# Antibody Fv substitutions against mRNA interferase

Target, mRNA interferase: MRRGDLYLVNFEPSTPGEPARTRPAVILTNNIANETLPHLVVAPVTSNVSREYPFDVPLPAGSCGLTESSRVQLNYIRGLNRSRIGRYLGSLTTAQISELDGKLRVHLGLS

Starting Fv and first template, each chain numbered sequentially: VH: QVQLVQSGAEVKKPGASVKVSCKASGYTFTDYTMHWVRQAPGQGLEWMGYISPKSGITKYNEKFKGKATMTSDTSASTAYMELSSLRSDDTAVYYCARLDNDTELMDYWGQGTTVTVSS VL: DIVMTQSPSTLSASVGDRVTITCKASQSIPWLLAWYQQKPGKAPKLLISDAKNLQSGVPSRFSGSGSGTEFTLTISSLQPDDFATYFCQQDNNVPVTFGQGTKLEIK

Predicted starting complex, target first:
Amino acid sequence: MRRGDLYLVNFEPSTPGEPARTRPAVILTNNIANETLPHLVVAPVTSNVSREYPFDVPLPAGSCGLTESSRVQLNYIRGLNRSRIGRYLGSLTTAQISELDGKLRVHLGLS
Amino acid sequence: QVQLVQSGAEVKKPGASVKVSCKASGYTFTDYTMHWVRQAPGQGLEWMGYISPKSGITKYNEKFKGKATMTSDTSASTAYMELSSLRSDDTAVYYCARLDNDTELMDYWGQGTTVTVSS
Amino acid sequence: DIVMTQSPSTLSASVGDRVTITCKASQSIPWLLAWYQQKPGKAPKLLISDAKNLQSGVPSRFSGSGSGTEFTLTISSLQPDDFATYFCQQDNNVPVTFGQGTKLEIK
């Protein structure tokens, strides 16, 4: 697993009896951490968001193994155990990673 | 209420082609991919591929490349699958099923279309 | 391709019985497994997603468990409506593949 890869990710926990939610997600943690630590930070990806947020990163249909035009949702970044990582979907391009980094820096208040 | 209504049964001779339709209602047609699954008599289920009505992207199980062609008409909320160069082993029930792109679940299925290929 | 192997192929049981159907994947598919019920002449119906998550409207006597390569569907107390064929399905790898089915018959 490398930074900028897309996987299907299980975003449970939920209250017992609630449906589990599996979504595409982008790996955000650096590659040293990805190789050595049991936890990763990810951002979910969605094609069905009726509402756009200022720091969403657009992904065109067909890119990164995605069938639909989608958006990386940086306001929903989450740390989770690597056991939640499922099917590999594809990887962001260098240009997409650059846009992601810029928006993430602003969203998190980094210089 | 989500419904997928497929076209009626077809009887065809070897070498012919058939086009099966799947009309969707009760949801936004372009928000889901449409999958096709076949079931030969007394057999299990085989995934054939899908089409995205929104993007037009298709993906086929390698087994059915060149056999099946999947299209959609968004103005009619209808997906189509055409089978070419029919053989007797193409005799099956063909189902359409929608898949939620975010959850990857085939949650609603059409009633099935029986295609019989006989000489 | 991931081969999904169900056992048993046919299962005879009585109303009130507890039954278990197993599905083995030829390689690991963490949690990306669904269970379907199919009655004669009808389309398959989704029962369980992500190995264990019950679909809305599915009776609580149905449950799923397992991970990796081995998964189970359990019906805790069989009802007359439960006699059908059951399929597992993986979506961890393309092509999507189904188990060969388990026919649950009244004894």

Nothing here is measured: all structures and effects on binding are computed predictions.

## Round 1: heavy-chain Asn52 and Gly104, light-chain Tyr91

The heavy chain takes asparagine in place of Ser52, which hydrogen-bonds to target Glu68, and glycine in place of Glu104, which contacts target Leu8. The light chain takes tyrosine in place of Asp91. Both outgoing acids form salt bridges with target Arg87.

For binding, the combination is predicted to be detrimental, and the template stays. The variant cannot be placed reliably; losing both of the arginine's charge partners may contribute.

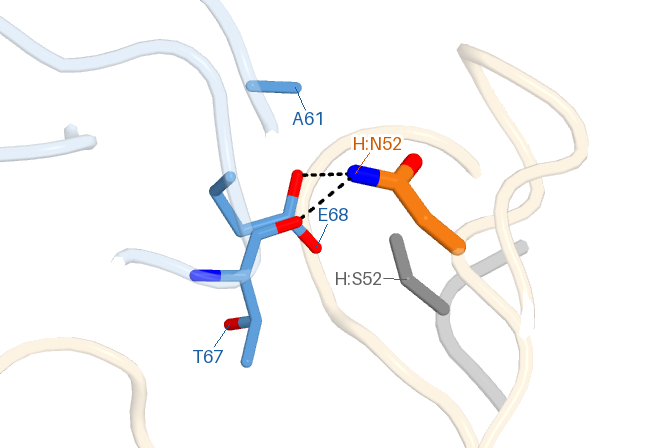
Heavy-chain asparagine (orange) in place of Ser52 (gray), with target Ala61, Thr67 and Glu68 (blue). These views use one predicted model apiece and draw its polar contacts as dashes; only those that persist from model to model count as bonds in the text.

## Round 2: heavy-chain Glu57 and Gln104, light-chain Ser93

Glutamate goes in place of heavy-chain Ile57, which rests against target Ala61 and Thr67, and glutamine in place of the salt-bridging heavy-chain Glu104. Serine goes in place of light-chain Asn93, which grazes target Arg87.

In silico, these substitutions should lower affinity, and they are dropped. The new contacts are uncertain, but a carboxylate may replace isoleucine's nonpolar packing poorly.

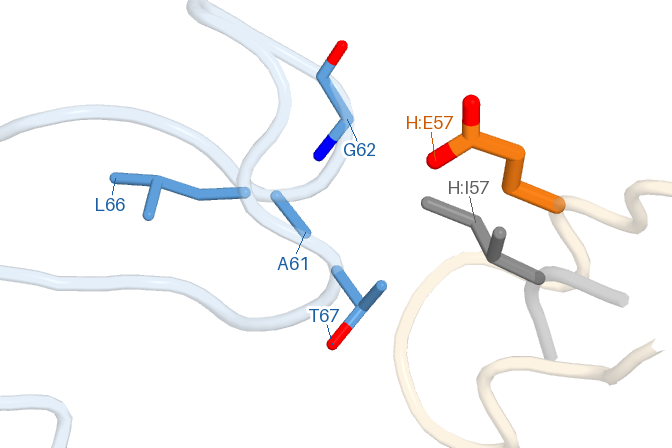
Glutamate in place of heavy-chain Ile57, with target Ala61 and Thr67.

## Round 3: heavy-chain Tyr102, light-chain His53

This round puts tyrosine in place of heavy-chain Asp102, which hydrogen-bonds to target Thr46 and the Ser47 backbone, and histidine in place of light-chain Asn53, which brushes target Glu12.

The pair compromises predicted affinity and is not kept. No dependable structure emerges; a bulky ring plausibly fits badly where a short acid accepts hydrogen bonds.

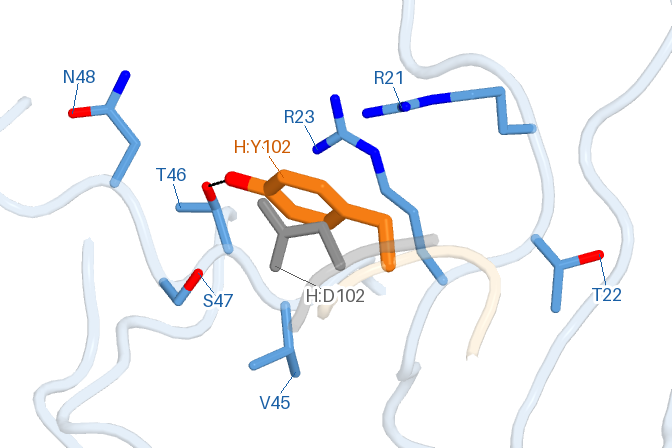
Tyrosine in place of heavy-chain Asp102, with target Arg23, Thr46 and Ser47.

## Round 4: heavy-chain Ser99

The only substitution is serine in place of heavy-chain Leu99, which has no lasting contact with the target.

It is computed to be detrimental to binding, so leucine stays. The binding geometry is unresolved and contacts offer no explanation; in this template, leucine may support the shape of CDR-H3.

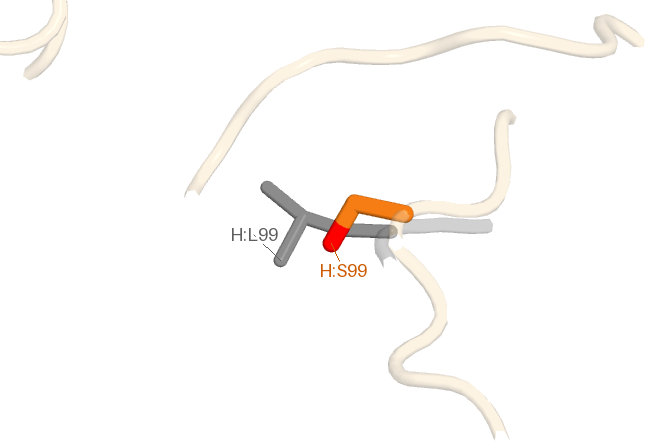
Serine in place of heavy-chain Leu99, with no target residue close enough to show.

## Round 5: heavy-chain Ser33 and Phe104, light-chain Ile53

The heavy chain receives serine in place of Thr33, which skims target Thr67 and Glu68, and phenylalanine in place of Glu104, the partner of target Arg87. Isoleucine goes in place of light-chain Asn53, near target Glu12.

By calculation, the set should lower affinity, leaving the template unchanged. Its placement is uncertain, but phenylalanine cannot supply the polar pairing an arginine probably prefers.

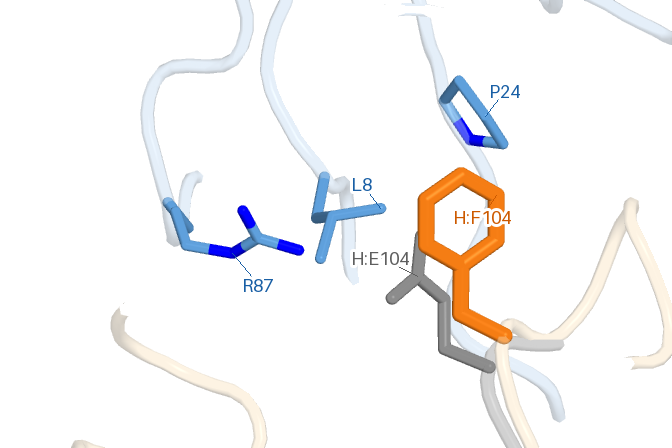
Phenylalanine in place of heavy-chain Glu104, with target Leu8, Pro24 and Arg87.

## Round 6: light-chain Asn30

Asparagine goes in place of light-chain Pro30, which lightly touches target Ile85.

The substitution boosts predicted affinity and enters the template. Asparagine only brushes target Gly86 and Arg87, while heavy-chain Asp102 gains a salt bridge with target Arg23. Removing proline's backbone constraint may let the Fv seat better.

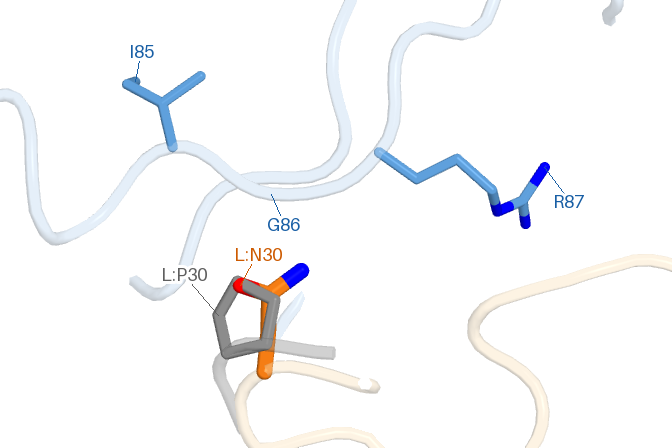
Asparagine in place of light-chain Pro30, with target Ile85, Gly86 and Arg87.

## Round 7: heavy-chain Glu105, light-chain Tyr91 and Ser93

Glutamate goes in place of heavy-chain Leu105, which lacks a stable target contact. The light chain takes tyrosine in place of Asp91 and serine in place of Asn93; both old residues only graze target Arg87 in this template.

For binding, the trio is predicted to be beneficial, and all three carry forward. Heavy-chain Glu105 forms a salt bridge with target Arg21. Light-chain Tyr91 hydrogen-bonds through its backbone to target Arg87, and Ser93 remains peripheral. Light-chain Leu32 loses contact with target Thr22, and light-chain Asn92 loses its backbone bond to the same Arg87. The new charge pair may help, though its effect is not isolated.

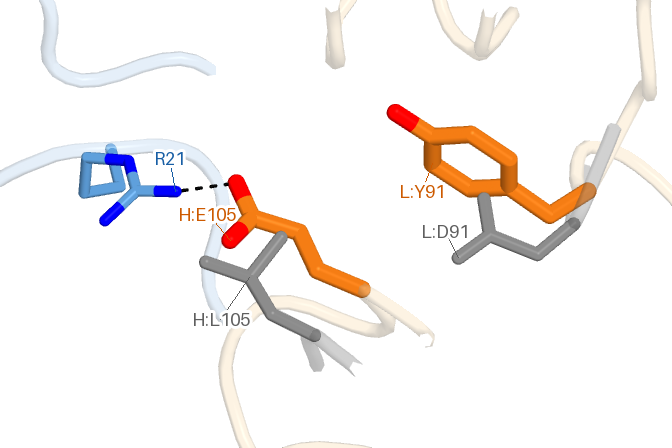
Tyrosine in place of light-chain Asp91 and glutamate in place of heavy-chain Leu105, with target Arg21.

## Round 8: heavy-chain Asn52 and Gly101, light-chain Phe31

The heavy chain takes asparagine in place of Ser52 and glycine in place of Asn101, both hydrogen-bond partners of target Glu68. Phenylalanine goes in place of light-chain Trp31, which lies across target Val9, Asn10, Arg84, Ile85 and Gly86 and hydrogen-bonds to target Thr22.

In silico, this should lower affinity sharply, and the template stands. No trustworthy complex results. Phenylalanine lacks the indole's breadth and NH donor, so both chains may lose grip.

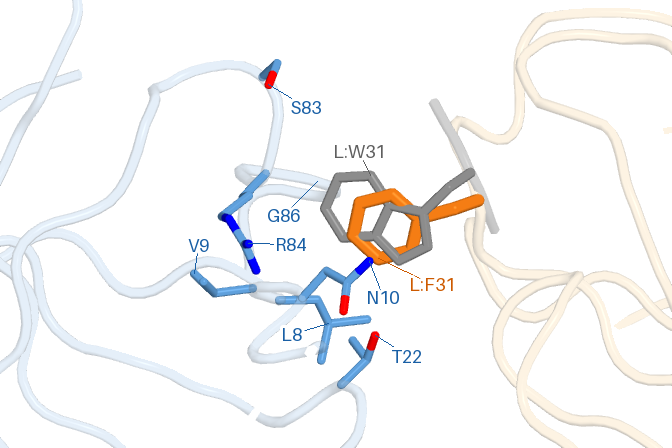
Phenylalanine in place of light-chain Trp31, with target Val9, Asn10, Thr22 and Arg84.

## Round 9: heavy-chain Val53, Val57 and Asp101

The heavy chain receives valine in place of Pro53, which makes no consistent contact; valine in place of Ile57, against target Ala61 and Thr67; and aspartate in place of Asn101, bonded to target Glu68.

The set severely compromises modelled affinity and is discarded. Contacts cannot be assigned, but aspartate trades a hydrogen-bond donor for a charge that could repel the target glutamate.

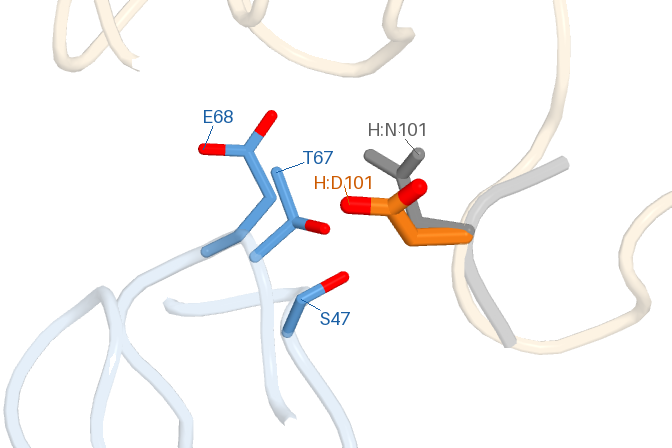
Aspartate in place of heavy-chain Asn101, with target Ser47, Thr67 and Glu68.

## Round 10: heavy-chain Thr52 and Ala104, light-chain Lys49

Threonine goes in place of heavy-chain Ser52 and alanine in place of heavy-chain Glu104, partners of target Glu68 and Arg87 respectively. Lysine goes in place of light-chain framework Ser49, which skims target Arg21.

For binding, these are expected to be strongly detrimental, and none is kept. With the geometry unsettled, possible causes include crowding by threonine's methyl, the missing salt bridge and lysine-arginine repulsion.

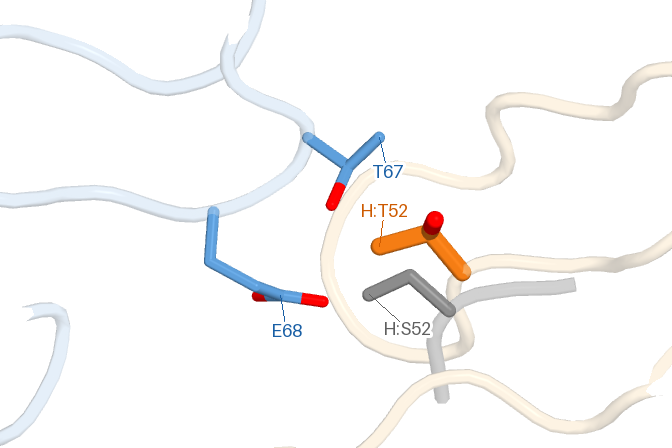
Threonine in place of heavy-chain Ser52, with target Thr67 and Glu68.

## Round 11: heavy-chain Ala33, Ala105 and Phe106

The heavy chain takes alanine in place of Thr33, near target Thr67 and Glu68; alanine in place of Glu105, paired with target Arg21; and phenylalanine in place of Met106, which has no persistent target contact.

By calculation, affinity should fall greatly, so the template holds. The binding mode is unclear; the lost charge pair or disturbed packing beneath CDR-H3 could contribute.

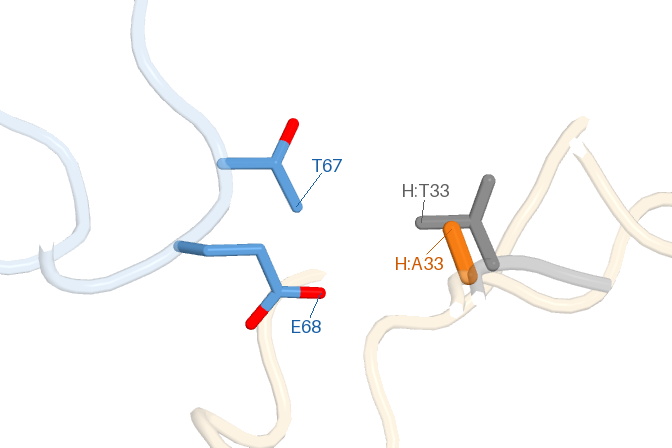
Alanine in place of heavy-chain Thr33, with target Thr67 and Glu68.

## Round 12: heavy-chain Asn54 and Lys101, light-chain Asp32

The heavy chain receives asparagine in place of Lys54, which brushes target Ser47 and Glu68, and lysine in place of Asn101, bonded to that glutamate. Aspartate goes in place of light-chain Leu32, which rests on target Leu8.

These substitutions badly compromise predicted affinity and are dropped. No reliable arrangement emerges. Lysine may be too long despite its complementary charge, and aspartate probably suits a leucine neighbour poorly.

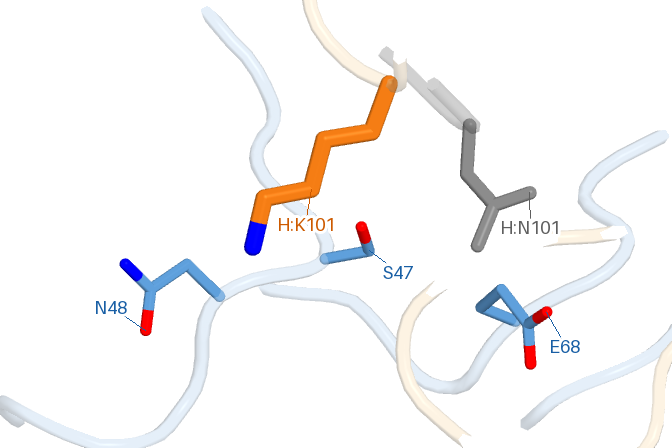
Lysine in place of heavy-chain Asn101, overlaid on the template's pose, with target Ser47, Asn48 and Glu68.

## Round 13: heavy-chain Tyr102 and Tyr104, light-chain Val31

Tyrosines go in place of heavy-chain Asp102, which engages target Arg23, Thr46 and Ser47, and heavy-chain Glu104, which meets target Leu8 and Arg87. Valine goes in place of the broadly packed light-chain Trp31.

The combination is modelled as highly detrimental to binding and is set aside. Its contacts are undetermined, but removing both acids and the indole probably strips several anchors at once.

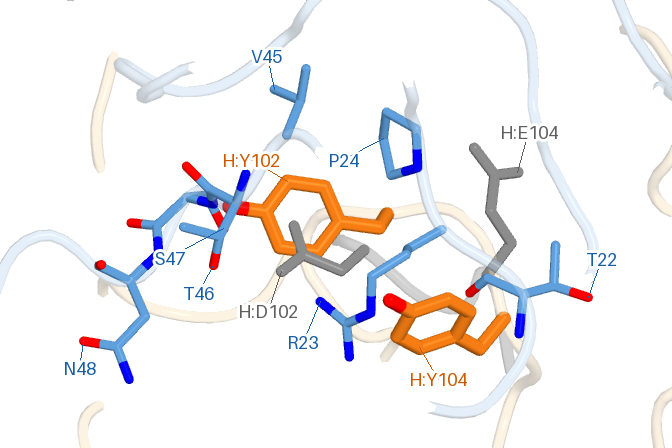
Tyrosines in place of heavy-chain Asp102 and Glu104, overlaid on the template's pose, with target Arg23, Pro24 and Ser47.

## Round 14: heavy-chain Gln104, light-chain Lys30

This round puts glutamine in place of heavy-chain Glu104, which contacts target Leu8 and Arg87, and lysine in place of light-chain Asn30, which skims target Ile85, Gly86 and Arg87.

In silico, the pair should raise affinity, and it joins the template. Glutamine keeps the leucine contact without the salt bridge. Lysine hydrogen-bonds to the target's Ile85 backbone and lies against Gly86, while heavy-chain Thr33 settles onto target Thr67. These gains may offset the lost charge pair.

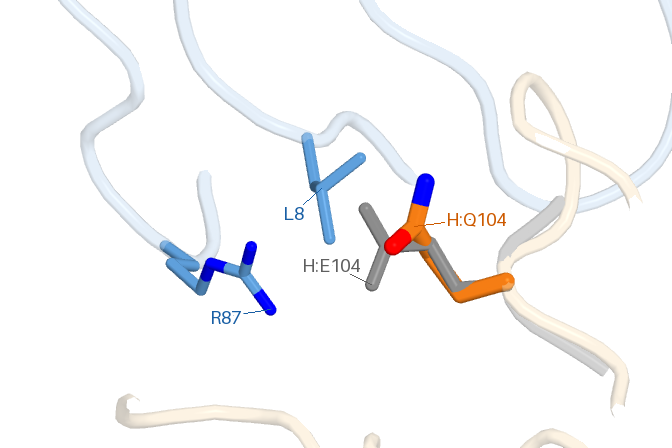
Glutamine in place of heavy-chain Glu104, with target Leu8 and Arg87.

## Round 15: heavy-chain Glu102, light-chain Ala30

Glutamate goes in place of heavy-chain Asp102, which holds target Arg23, Thr46 and Ser47, and alanine in place of light-chain Lys30, which contacts target Ile85 and Gly86.

The pair compromises computed affinity and is not retained. Glutamate keeps only the bonds to target Ser47, and alanine merely grazes target Gly86. Heavy-chain Lys54 gains packing against target Glu68, while heavy-chain Thr33 and Asn101 lose packing. The longer acid may fit poorly, though alanine could share the cost.

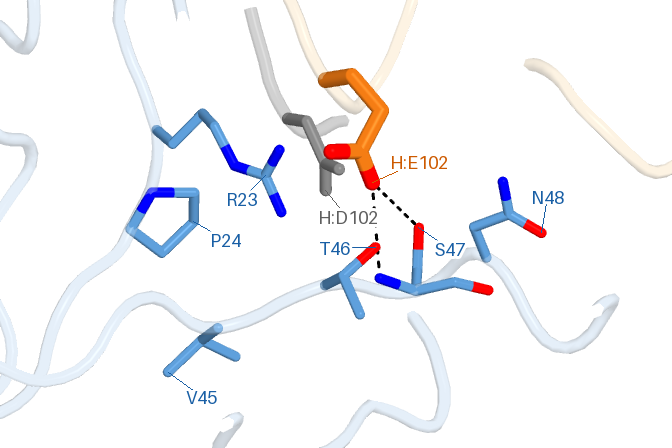
Glutamate in place of heavy-chain Asp102, with target Arg23, Thr46 and Ser47.

## Round 16: heavy-chain Asn30, Ser99 and Glu104

The heavy chain takes asparagine in place of Thr30 and serine in place of Leu99, neither a regular target contact, plus glutamate in place of Gln104, which touches target Leu8.

For binding, the set is predicted to be beneficial and is carried forward. Glutamate exchanges the leucine contact for the salt bridge with target Arg87, asparagine brushes target Glu68, and serine makes no firm contact. Heavy-chain Ser52 gains a hydrogen bond to target Thr67, and heavy-chain Lys54 and Ser55 engage target Glu68. Heavy-chain Thr33 loses its packing, and heavy-chain Tyr50 and Asp102 lose hydrogen bonds to target Thr67 and Thr46 respectively. Serine alone is unfavorable in round 4, so its cost may depend on context or be outweighed here.

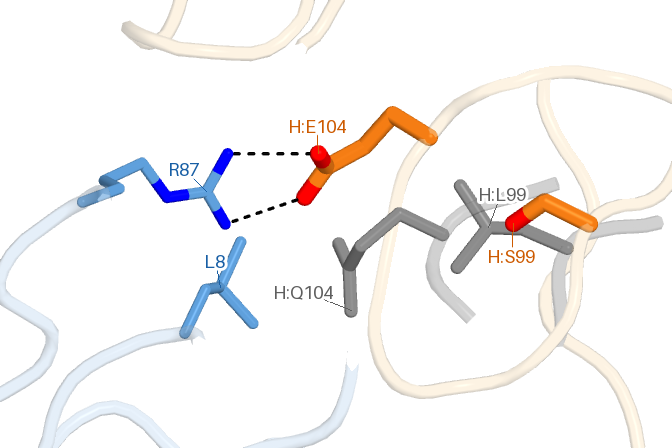
Heavy-chain glutamate in place of Gln104 and serine in place of Leu99, with target Leu8 and Arg87.

## Round 17: light-chain Asn30

Asparagine goes in place of light-chain Lys30, which hydrogen-bonds to the backbone of target Ile85.

In silico, this should leave affinity about the same, and lysine stays. Asparagine rests against target Gly86 instead, suggesting that the hydrogen bond is replaceable.

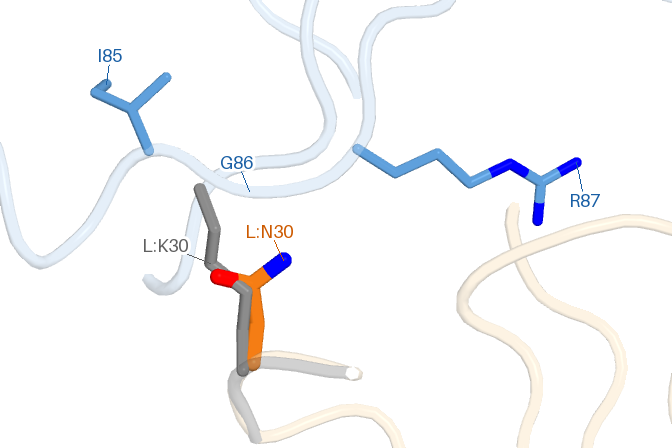
Asparagine in place of light-chain Lys30, with target Ile85, Gly86 and Arg87.

## Round 18: heavy-chain His30, light-chain Ser31 and Trp92

Histidine goes in place of heavy-chain Asn30, near target Glu68. The light chain takes serine in place of Trp31, which spans target Val9, Asn10, Thr22 and Arg84 to Gly86, and tryptophan in place of Asn92, which grazes target Arg87.

The set severely compromises predicted affinity and is dropped. Histidine remains peripheral, the new serine has no lasting contact, and heavy-chain Ser52 loses its bond to target Thr67. The new tryptophan lies against target Gly86 and Arg87 but apparently cannot replace the original.

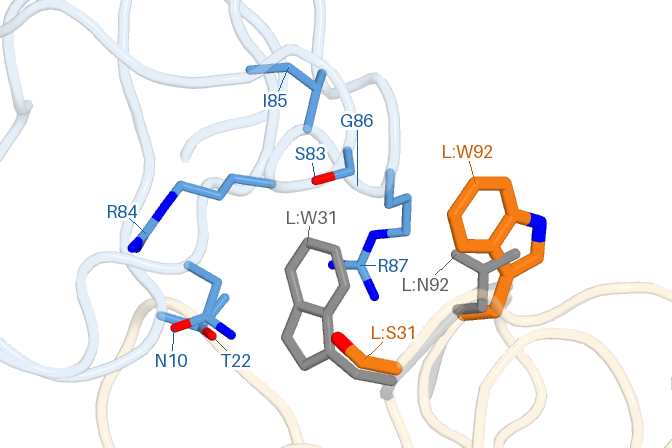
Light-chain serine in place of Trp31 and tryptophan in place of Asn92, with target Asn10, Thr22, Gly86 and Arg87.

## The resulting design and the target's preferences

The round 16 template is best overall, with a confidently modelled interface and far better predicted binding than the start. It carries heavy-chain Asn30, Ser99 and Glu105 and light-chain Lys30, Tyr91 and Ser93.

Final Fv: VH: QVQLVQSGAEVKKPGASVKVSCKASGYTFNDYTMHWVRQAPGQGLEWMGYISPKSGITKYNEKFKGKATMTSDTSASTAYMELSSLRSDDTAVYYCARSDNDTEEMDYWGQGTTVTVSS VL: DIVMTQSPSTLSASVGDRVTITCKASQSIKWLLAWYQQKPGKAPKLLISDAKNLQSGVPSRFSGSGSGTEFTLTISSLQPDDFATYFCQQYNSVPVTFGQGTKLEIK

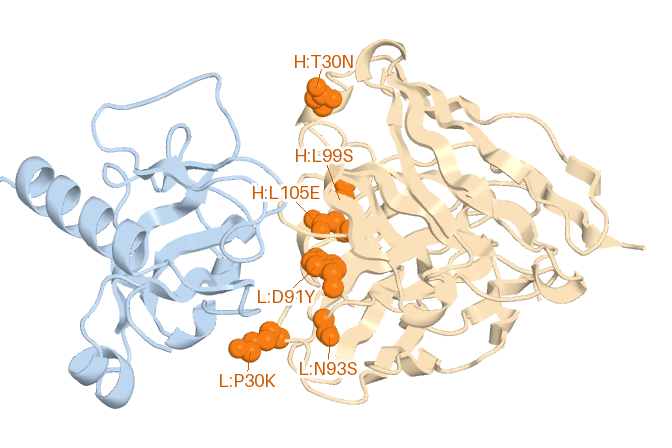
The final complex, with the target pale blue, the Fv pale orange and side chains differing from the start as orange spheres.

On the light chain, the predictions favor Trp31, a broad aromatic that also hydrogen-bonds to target Thr22. Light-chain Asp50 bonds to the same threonine, nonpolar Leu32 covers target Leu8, and the backbone of Tyr91 meets target Arg87. Light-chain position 30 accepts lysine or asparagine about equally.

On the heavy chain, they favor small polar Ser52, Ser55 and Asn101 around target Thr67 and Glu68, with packing from heavy-chain Tyr50, Lys54 and Ile57. An acidic CDR-H3 appears to suit the target's arginines. Its Glu104 pairs with target Arg87, although glutamine can serve. Its Asp102 and Glu105 form salt bridges in earlier templates, but neither bridge is evident in the final complex, where Asp102 rests on target Pro24 and neighbouring Thr103 on target Leu8 and Thr22.

The predictions disfavor shrinking light-chain Trp31, enlarging heavy-chain Asp102, making heavy-chain position 104 tiny or aromatic, and adding charge at heavy-chain positions 57 and 101 or light-chain position 32. These cautions all come from combined substitutions, so each individual effect remains an inference.